Sequence Changes at the Helical Face of a Minibinder for a KOW Domain-Containing Protein

The target was a KOW domain-containing protein from Veillonellaceae, possibly represented here by only one of its domains. KOW motifs are best known from ribosomal proteins and transcription factors of the NusG family.

Target sequence: MDTVRIPVGMTVLSLAGKDKGRVYAVIGTAQGPYVYVADGRKYPKSDCKKKNCRHLRPLGPSANPDACRDDLHIRELVKKGQRNMTGEG

The starting design was a helical minibinder of 90 residues.

Starting design: SLKKALKKFKELRKKISKFMPPSKELEKLFKELEEMIEKGKVSKKKVKRIANKLIKIYREYEKSGASPQGMAYFYWFIYNIKEFYKKTFQ

The predicted pose of the binder on its target:
Amino acid sequence: MDTVRIPVGMTVLSLAGKDKGRVYAVIGTAQGPYVYVADGRKYPKSDCKKKNCRHLRPLGPSANPDACRDDLHIRELVKKGQRNMTGEG
Amino acid sequence: SLKKALKKFKELRKKISKFMPPSKELEKLFKELEEMIEKGKVSKKKVKRIANKLIKIYREYEKSGASPQGMAYFYWFIYNIKEFYKKTFQ
Repeated sequence: MDTVRIPVGMTVLSLAGKDKGRVYAVIGTAQGPYVYVADGRKYPKSDCKKKNCRHLRPLGPSANPDACRDDLHIRELVKKGQRNMTGEG
Repeated sequence: SLKKALKKFKELRKKISKFMPPSKELEKLFKELEEMIEKGKVSKKKVKRIANKLIKIYREYEKSGASPQGMAYFYWFIYNIKEFYKKTFQ
């Protein structure tokens, strides 16, 4: 079964590479299975990363693409995603 | 368990429908999957075919700019059907 792109506004966990364990928001789509991701801090919207969705785990089904308008809202979305990981007893 | 899987698919279908009205094709695929699981006679070929058709429809909605919230629940549905396939047939 084919890979689909994770939609804009979802939070994701990096599963591989130097950034394994980092949480991002998906802020754009790229060609094929790739998306653009940012955390609003080390990787702000203006200096985002391009990642293959096969190396990302979505952290929940909700998305808020308006929250990805700027680094402040991106940081809040990422913070929410991080809580969802750590709030599991 | 088949009961847990069925409950999850039904919940996600309702969420998808809340944010974007499903096409007749999409409704038919959801119904086919749910009925198969309800009967407890799950076909590897049919689940794979349904998943592939859902992926095709997802890509169509991607192009048309469907509701981001609806797309997120639809993505999660596809994620879960792939996990269901792995657990049931591998």

In the modelled complex, the binder's third and fourth helices lay against two stretches of the target: its first ten residues, and the segment from Arg57 to Pro65. Much of this surface is nonpolar, with Val4, Ile6, Pro7, Met10 and several prolines, but Asp2 and Arg5 add charge. On helix 3, the binder's Arg59 and Glu62 formed salt bridges with Asp2 and Arg5 respectively, while Ala51, Ile55 and Tyr58 made nonpolar contacts. On helix 4, Tyr75 sat at the centre, flanked by Pro68, Met71, Ala72, Tyr73 and Trp76, with Lys82 and Tyr85 reaching Met1. Structures and outcomes alike were computed, not measured: each effect on binding was inferred from how a structure prediction model scored the interface. Each trial was compared with the running best, which at first was the starting design.

Trial 1. The change was arginine in place of Tyr75, whose ring lay against the target's Val4, Arg5, Ile6, Pro7, Met10 and Pro58. As a result of this change, predicted affinity decreased sharply, and the starting design remained the running best. The model could not place the variant reliably on the target. A likely reason is that a positive charge suits this mostly nonpolar patch poorly, particularly near the target's own Arg5.

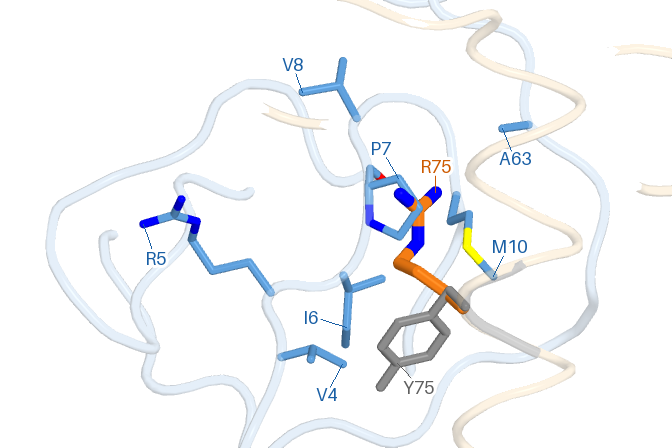
Close-up of arginine in place of Tyr75, laid onto the earlier design's pose, with the old side chain in gray, the new one in orange, and the target's Val4, Arg5, Ile6, Pro7, Val8, Met10 and Ala63 in blue. Each close-up shows one of several predicted models, with close polar atoms joined by dashes; the text follows the consensus of the predictions, so the two can differ.

Trial 2. The change was aspartate in place of the same Tyr75, with the same broad set of contacts at stake. Our model estimated that this change greatly diminished binding, so the running best was kept. Again no dependable placement emerged. Aspartate is small and charged, and probably could not replace the nonpolar contact of the aromatic ring.

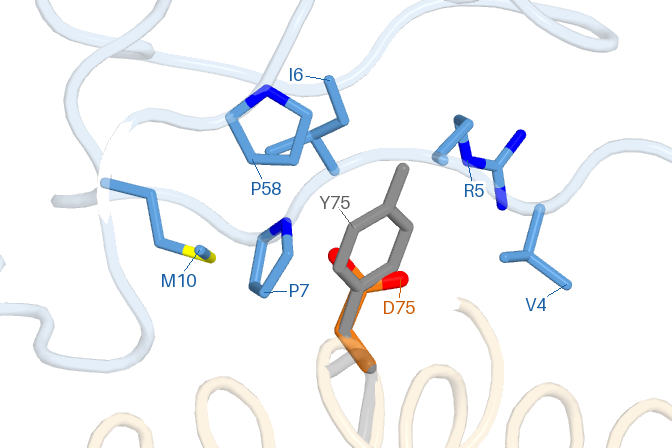
Close-up of aspartate in place of Tyr75, laid onto the earlier design's pose, with the target's Val4, Arg5, Ile6, Pro7, Met10 and Pro58.

Trial 3. The change was tryptophan in place of Tyr75, one large aromatic residue for another. The variant's affinity for the target was estimated to be close to that of the running best, which was retained. Trp75 still covered Val4, Ile6, Pro7, Met10 and Pro58, and its side chain hydrogen-bonded to the backbone of Val4 and Arg5. Elsewhere, Tyr58 lost its hydrogen bond and Glu62 its salt bridge, both with Arg5. These gains and losses may have offset one another.

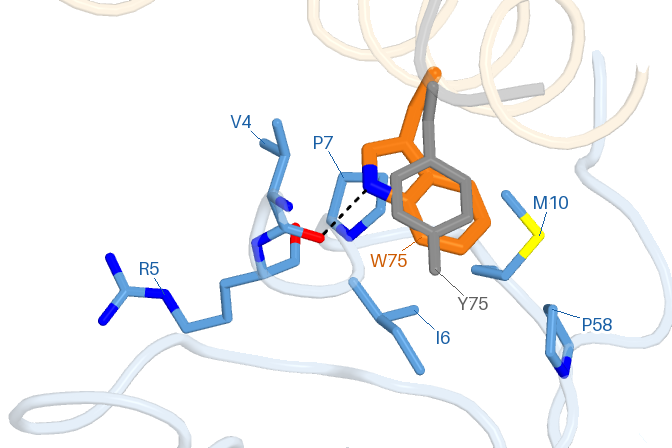
Close-up of tryptophan in place of Tyr75, with the target's Val4, Arg5, Ile6, Pro7, Met10 and Pro58.

Trial 4. The change was alanine in place of Gln69, which made only slight contact with the target's Ala63. This change was predicted to improve binding, and the variant became the running best. Ala69 itself made only light contact with Ser62 and Ala63. Nearby, Ala72 exchanged its contacts with Met10 and Ala63 for one with Pro61, and Ile55 reached Asp2. Perhaps a smaller, nonpolar residue simply fitted better beside this surface.

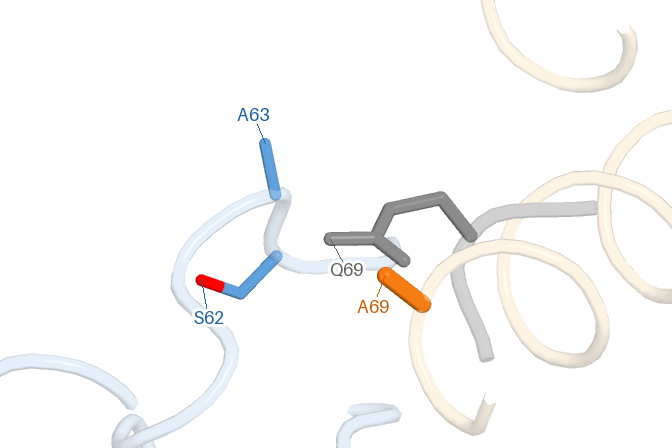
Close-up of alanine in place of Gln69, with the target's Ser62 and Ala63.

Trial 5. The change was glycine in place of Ala72, which now rested against the target's Pro61. As a result, predicted affinity increased, and this variant became the running best. Gly72 only grazed Pro7, Met10, Pro61 and Ala63, but its neighbours Pro68 and Met71 gained contacts with Pro65 and Pro7. The inference is that removing a side chain here let the surrounding residues settle closer.

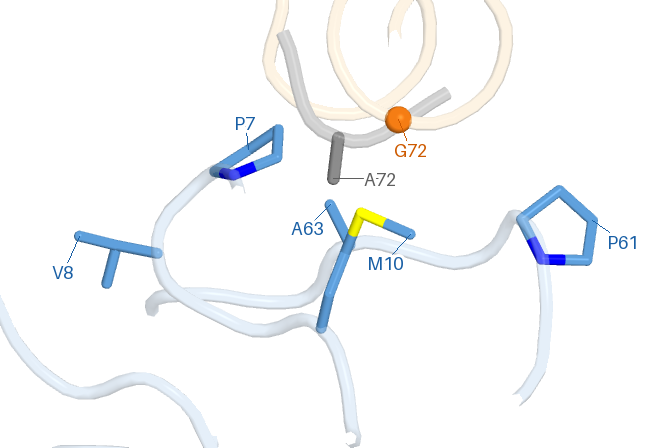
Close-up of glycine in place of Ala72, with the target's Pro7, Val8, Met10, Pro61 and Ala63.

Trial 6. The change was valine in place of Tyr58, which lay against the target's Val4 while its side chain hydrogen-bonded to the backbone of Arg5. Our model estimated that this change diminished binding, and the running best stood. Val58 scarcely reached Val4 and made no hydrogen bond to Arg5. Its smaller side chain, without a hydroxyl, probably accounts for both losses.

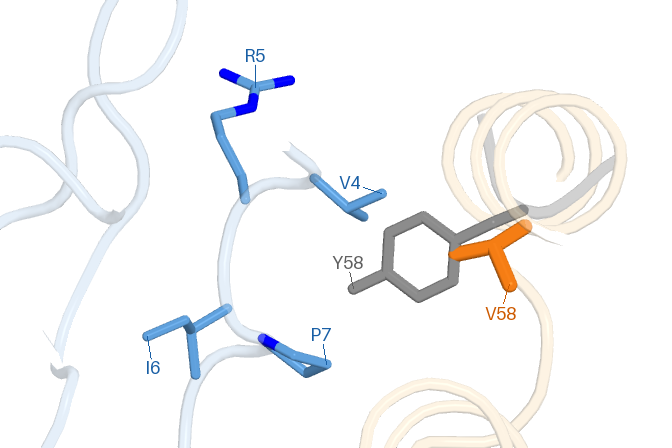
Close-up of valine in place of Tyr58, with the target's Val4, Arg5, Ile6 and Pro7.

Trial 7. The change was threonine in place of Glu62, which held a salt bridge with the target's Arg5. The variant's affinity was estimated to be lower than that of the running best, which was therefore kept. Thr62 made no lasting contact with the target. Being uncharged, it could not pair with Arg5, and this is the likeliest cause.

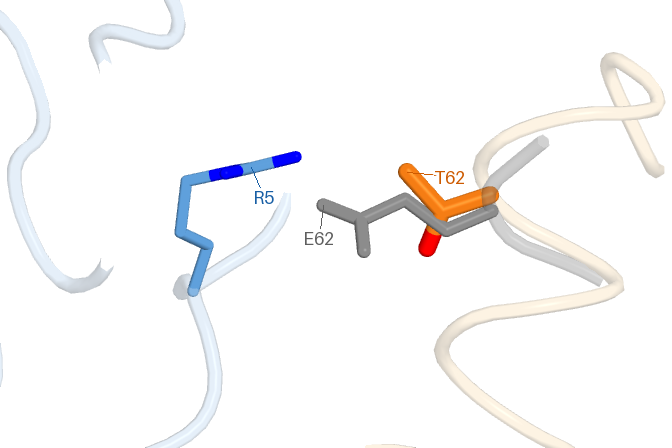
Close-up of threonine in place of Glu62, with the target's Arg5.

Trial 8. The change was phenylalanine in place of Ile78, a helix 4 residue with no steady contact with the target. This change was predicted to weaken binding severely, and the running best was unchanged. Phe78 only skimmed Asp2, while Lys82 lost its hydrogen bond to the backbone of that same residue and Pro68 lost Pro65. The bulkier ring may have disturbed how the helix sat.

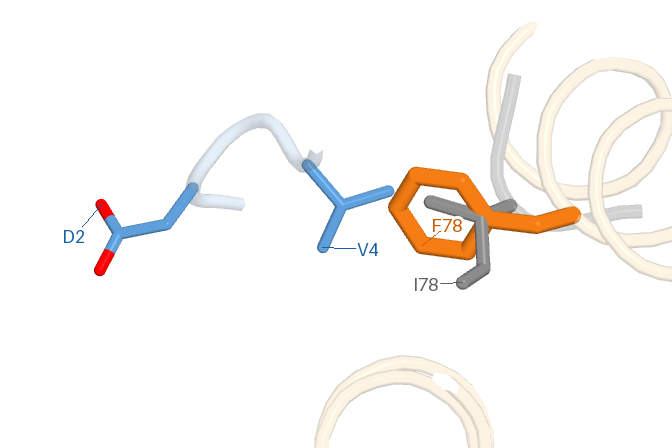
Close-up of phenylalanine in place of Ile78, with the target's Asp2 and Val4.

Trial 9. The change was once more aspartate in place of Tyr75, now in a binder carrying Ala69 and Gly72. Tyr75 still made its wide contact with Val4, Arg5, Ile6, Pro7, Met10 and Pro58. As a result of the change, predicted affinity decreased sharply, and the running best stayed in place. As in the earlier background, no trustworthy placement was found, which again suggests that a small, charged residue cannot do the work of an aromatic one here.

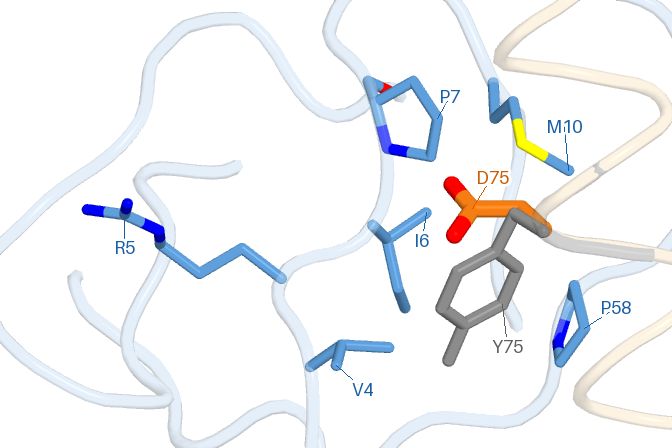
Close-up of aspartate in place of Tyr75, laid onto the earlier design's pose, with the target's Val4, Arg5, Ile6, Pro7, Met10 and Pro58.

Trial 10. The change was arginine in place of Glu62, the partner of the target's Arg5. Our model estimated that this change greatly diminished binding, and the running best was retained. Arg62 still lay against Arg5, but with like charges close together. Repulsion in place of attraction is the probable reason.

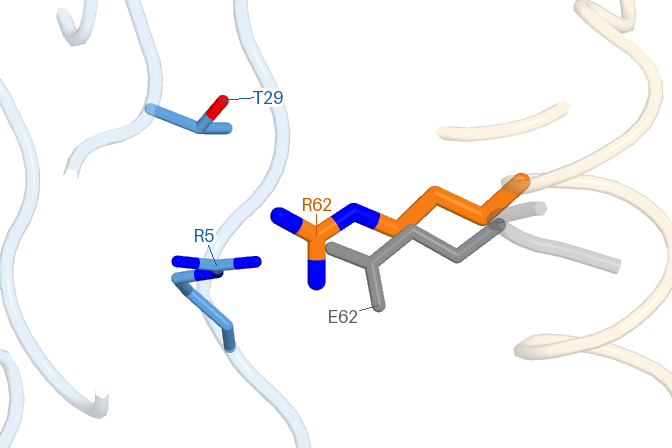
Close-up of arginine in place of Glu62, with the target's Arg5 and Thr29.

Trial 11. The change was serine in place of Asn80, a helix 4 residue with no steady contact with the target. The variant's affinity was estimated to be higher than that of the running best, and it took over that role. Ser80 made no steady contact either, and no other contact changed, so the contacts do not explain the gain.

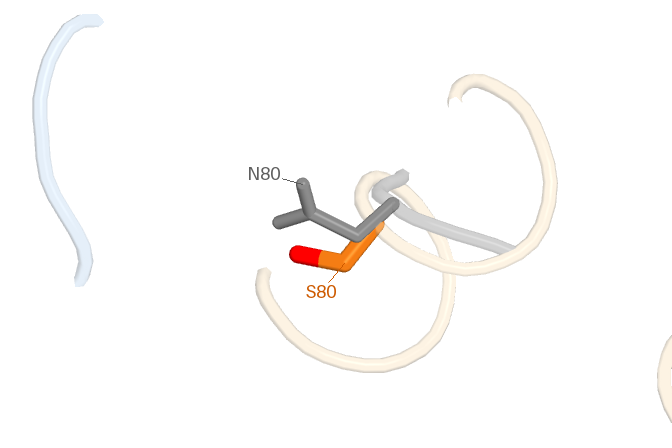
Close-up of serine in place of Asn80, with no target residue close enough to be drawn.

Trial 12. The change was isoleucine in place of Gly72, which lightly touched the target's Pro7, Met10, Pro61 and Ala63. This change was predicted to weaken binding severely, so the running best was kept. Ile72 made fuller contact with Pro7, Met10, Ala63 and Pro65, yet Met71 lost Pro7, Arg59 lost Val4 and Ile55 lost Asp2. Its bulk probably pushed neighbouring residues out of place.

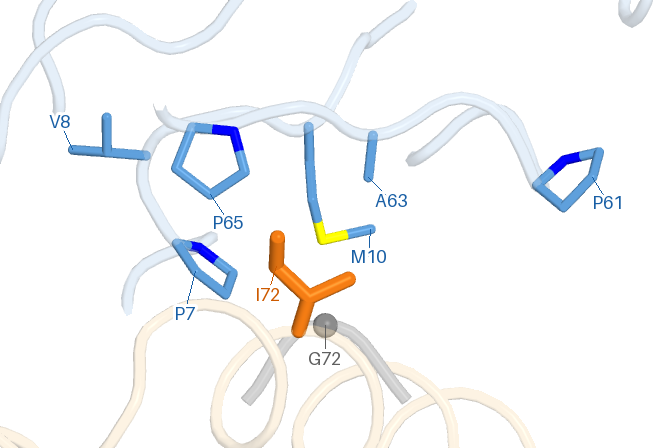
Close-up of isoleucine in place of Gly72, with the target's Pro7, Val8, Met10, Pro61, Ala63 and Pro65.

Trial 13. The change was leucine in place of Pro68, which rested against the target's Pro65. As a result, predicted affinity held, and the running best was not replaced. Leu68 kept the contact with Pro65, as might be expected when one nonpolar side chain replaces another.

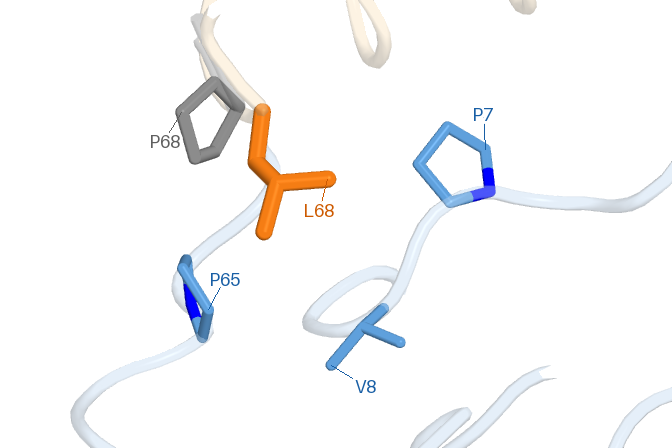
Close-up of leucine in place of Pro68, with the target's Pro7, Val8 and Pro65.

Trial 14. The change was alanine in place of Gly72, restoring the starting residue while keeping Ala69 and Ser80. Our model estimated that this change greatly diminished binding, and the running best remained. Ala72 lay against Ser62, but Met71 again lost Pro7 and Arg59 lost Val4. Even one methyl group appears to be too much at this position.

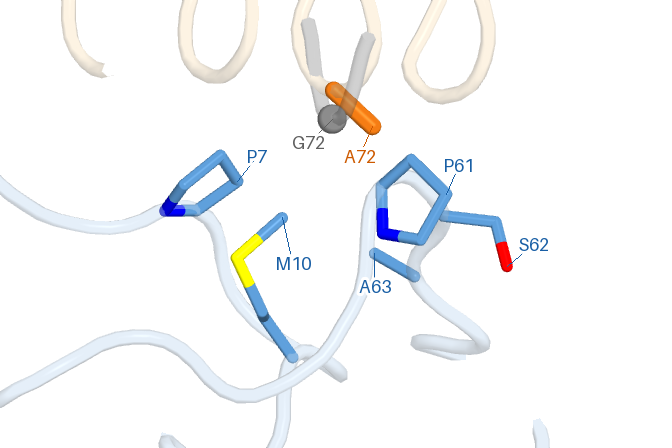
Close-up of alanine in place of Gly72, with the target's Pro7, Met10, Pro61, Ser62 and Ala63.

Trial 15. The change was leucine in place of Tyr73, which sat against the target's Pro61. The variant's affinity was estimated to be close to that of the running best, which was carried forward unaltered. Leu73 touched Pro61 only faintly. The aromatic ring may therefore contribute little here.

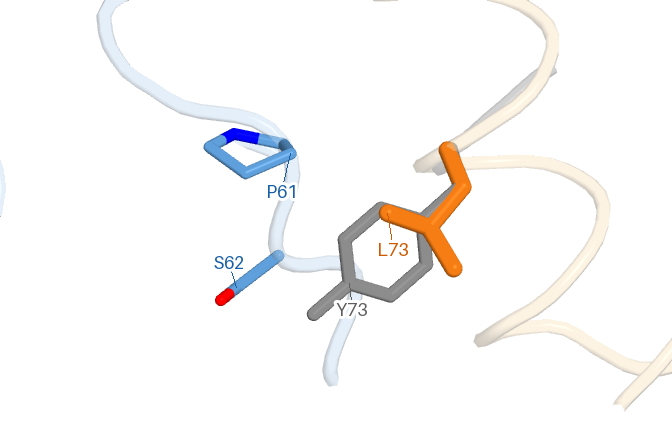
Close-up of leucine in place of Tyr73, with the target's Pro61 and Ser62.

Trial 16. The change was leucine in place of Tyr58, which again combined contact with Val4 and a hydrogen bond to the backbone of Arg5. This change was predicted to weaken binding, and the running best stood. Leu58 kept Val4 but lost the hydrogen bond, and neighbouring Arg59 lost its salt bridge with Asp2. Leucine's lack of a hydroxyl is a plausible part of the cause.

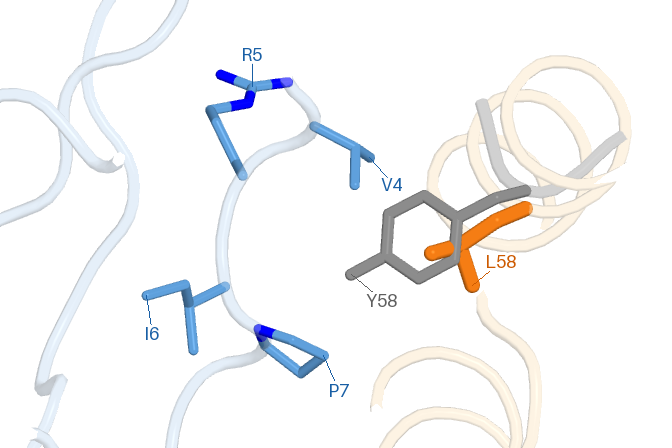
Close-up of leucine in place of Tyr58, with the target's Val4, Arg5, Ile6 and Pro7.

The overall best was thus the variant from trial 11, which carried alanine at 69, glycine at 72 and serine at 80. It was predicted to bind far better than the starting design.

Final design: SLKKALKKFKELRKKISKFMPPSKELEKLFKELEEMIEKGKVSKKKVKRIANKLIKIYREYEKSGASPAGMGYFYWFIYSIKEFYKKTFQ

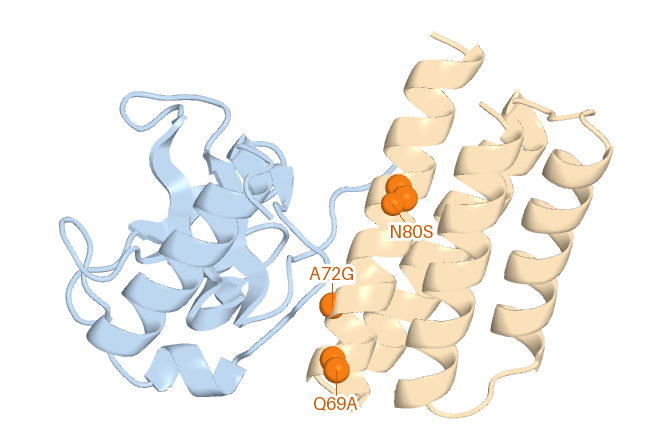
The whole final complex, with the target in pale blue, the binder in pale orange, and the side chains that differ from the start as orange spheres.

Taken together, the predictions favor a binder that covers the target's nonpolar patch with a large aromatic residue at position 75. Tyrosine and tryptophan scored alike there, whereas arginine and aspartate failed. Position 58 favors tyrosine, which offers both nonpolar contact and a hydrogen bond; valine and leucine were each predicted to be weaker. Position 62 calls for a negative charge facing the target's Arg5, and a positive one is best avoided. Position 72 favors glycine, since both alanine and isoleucine were predicted to cost much affinity, even where isoleucine added contacts. Alanine at 69 was favored over glutamine, and serine at 80 over asparagine, though the latter preference remains unexplained. Positions 68 and 73 seem more tolerant, each accepting leucine. Finally, a residue with little target contact is not necessarily free to change, as phenylalanine at 78 suggested. Whether any of these designs truly binds remains unknown.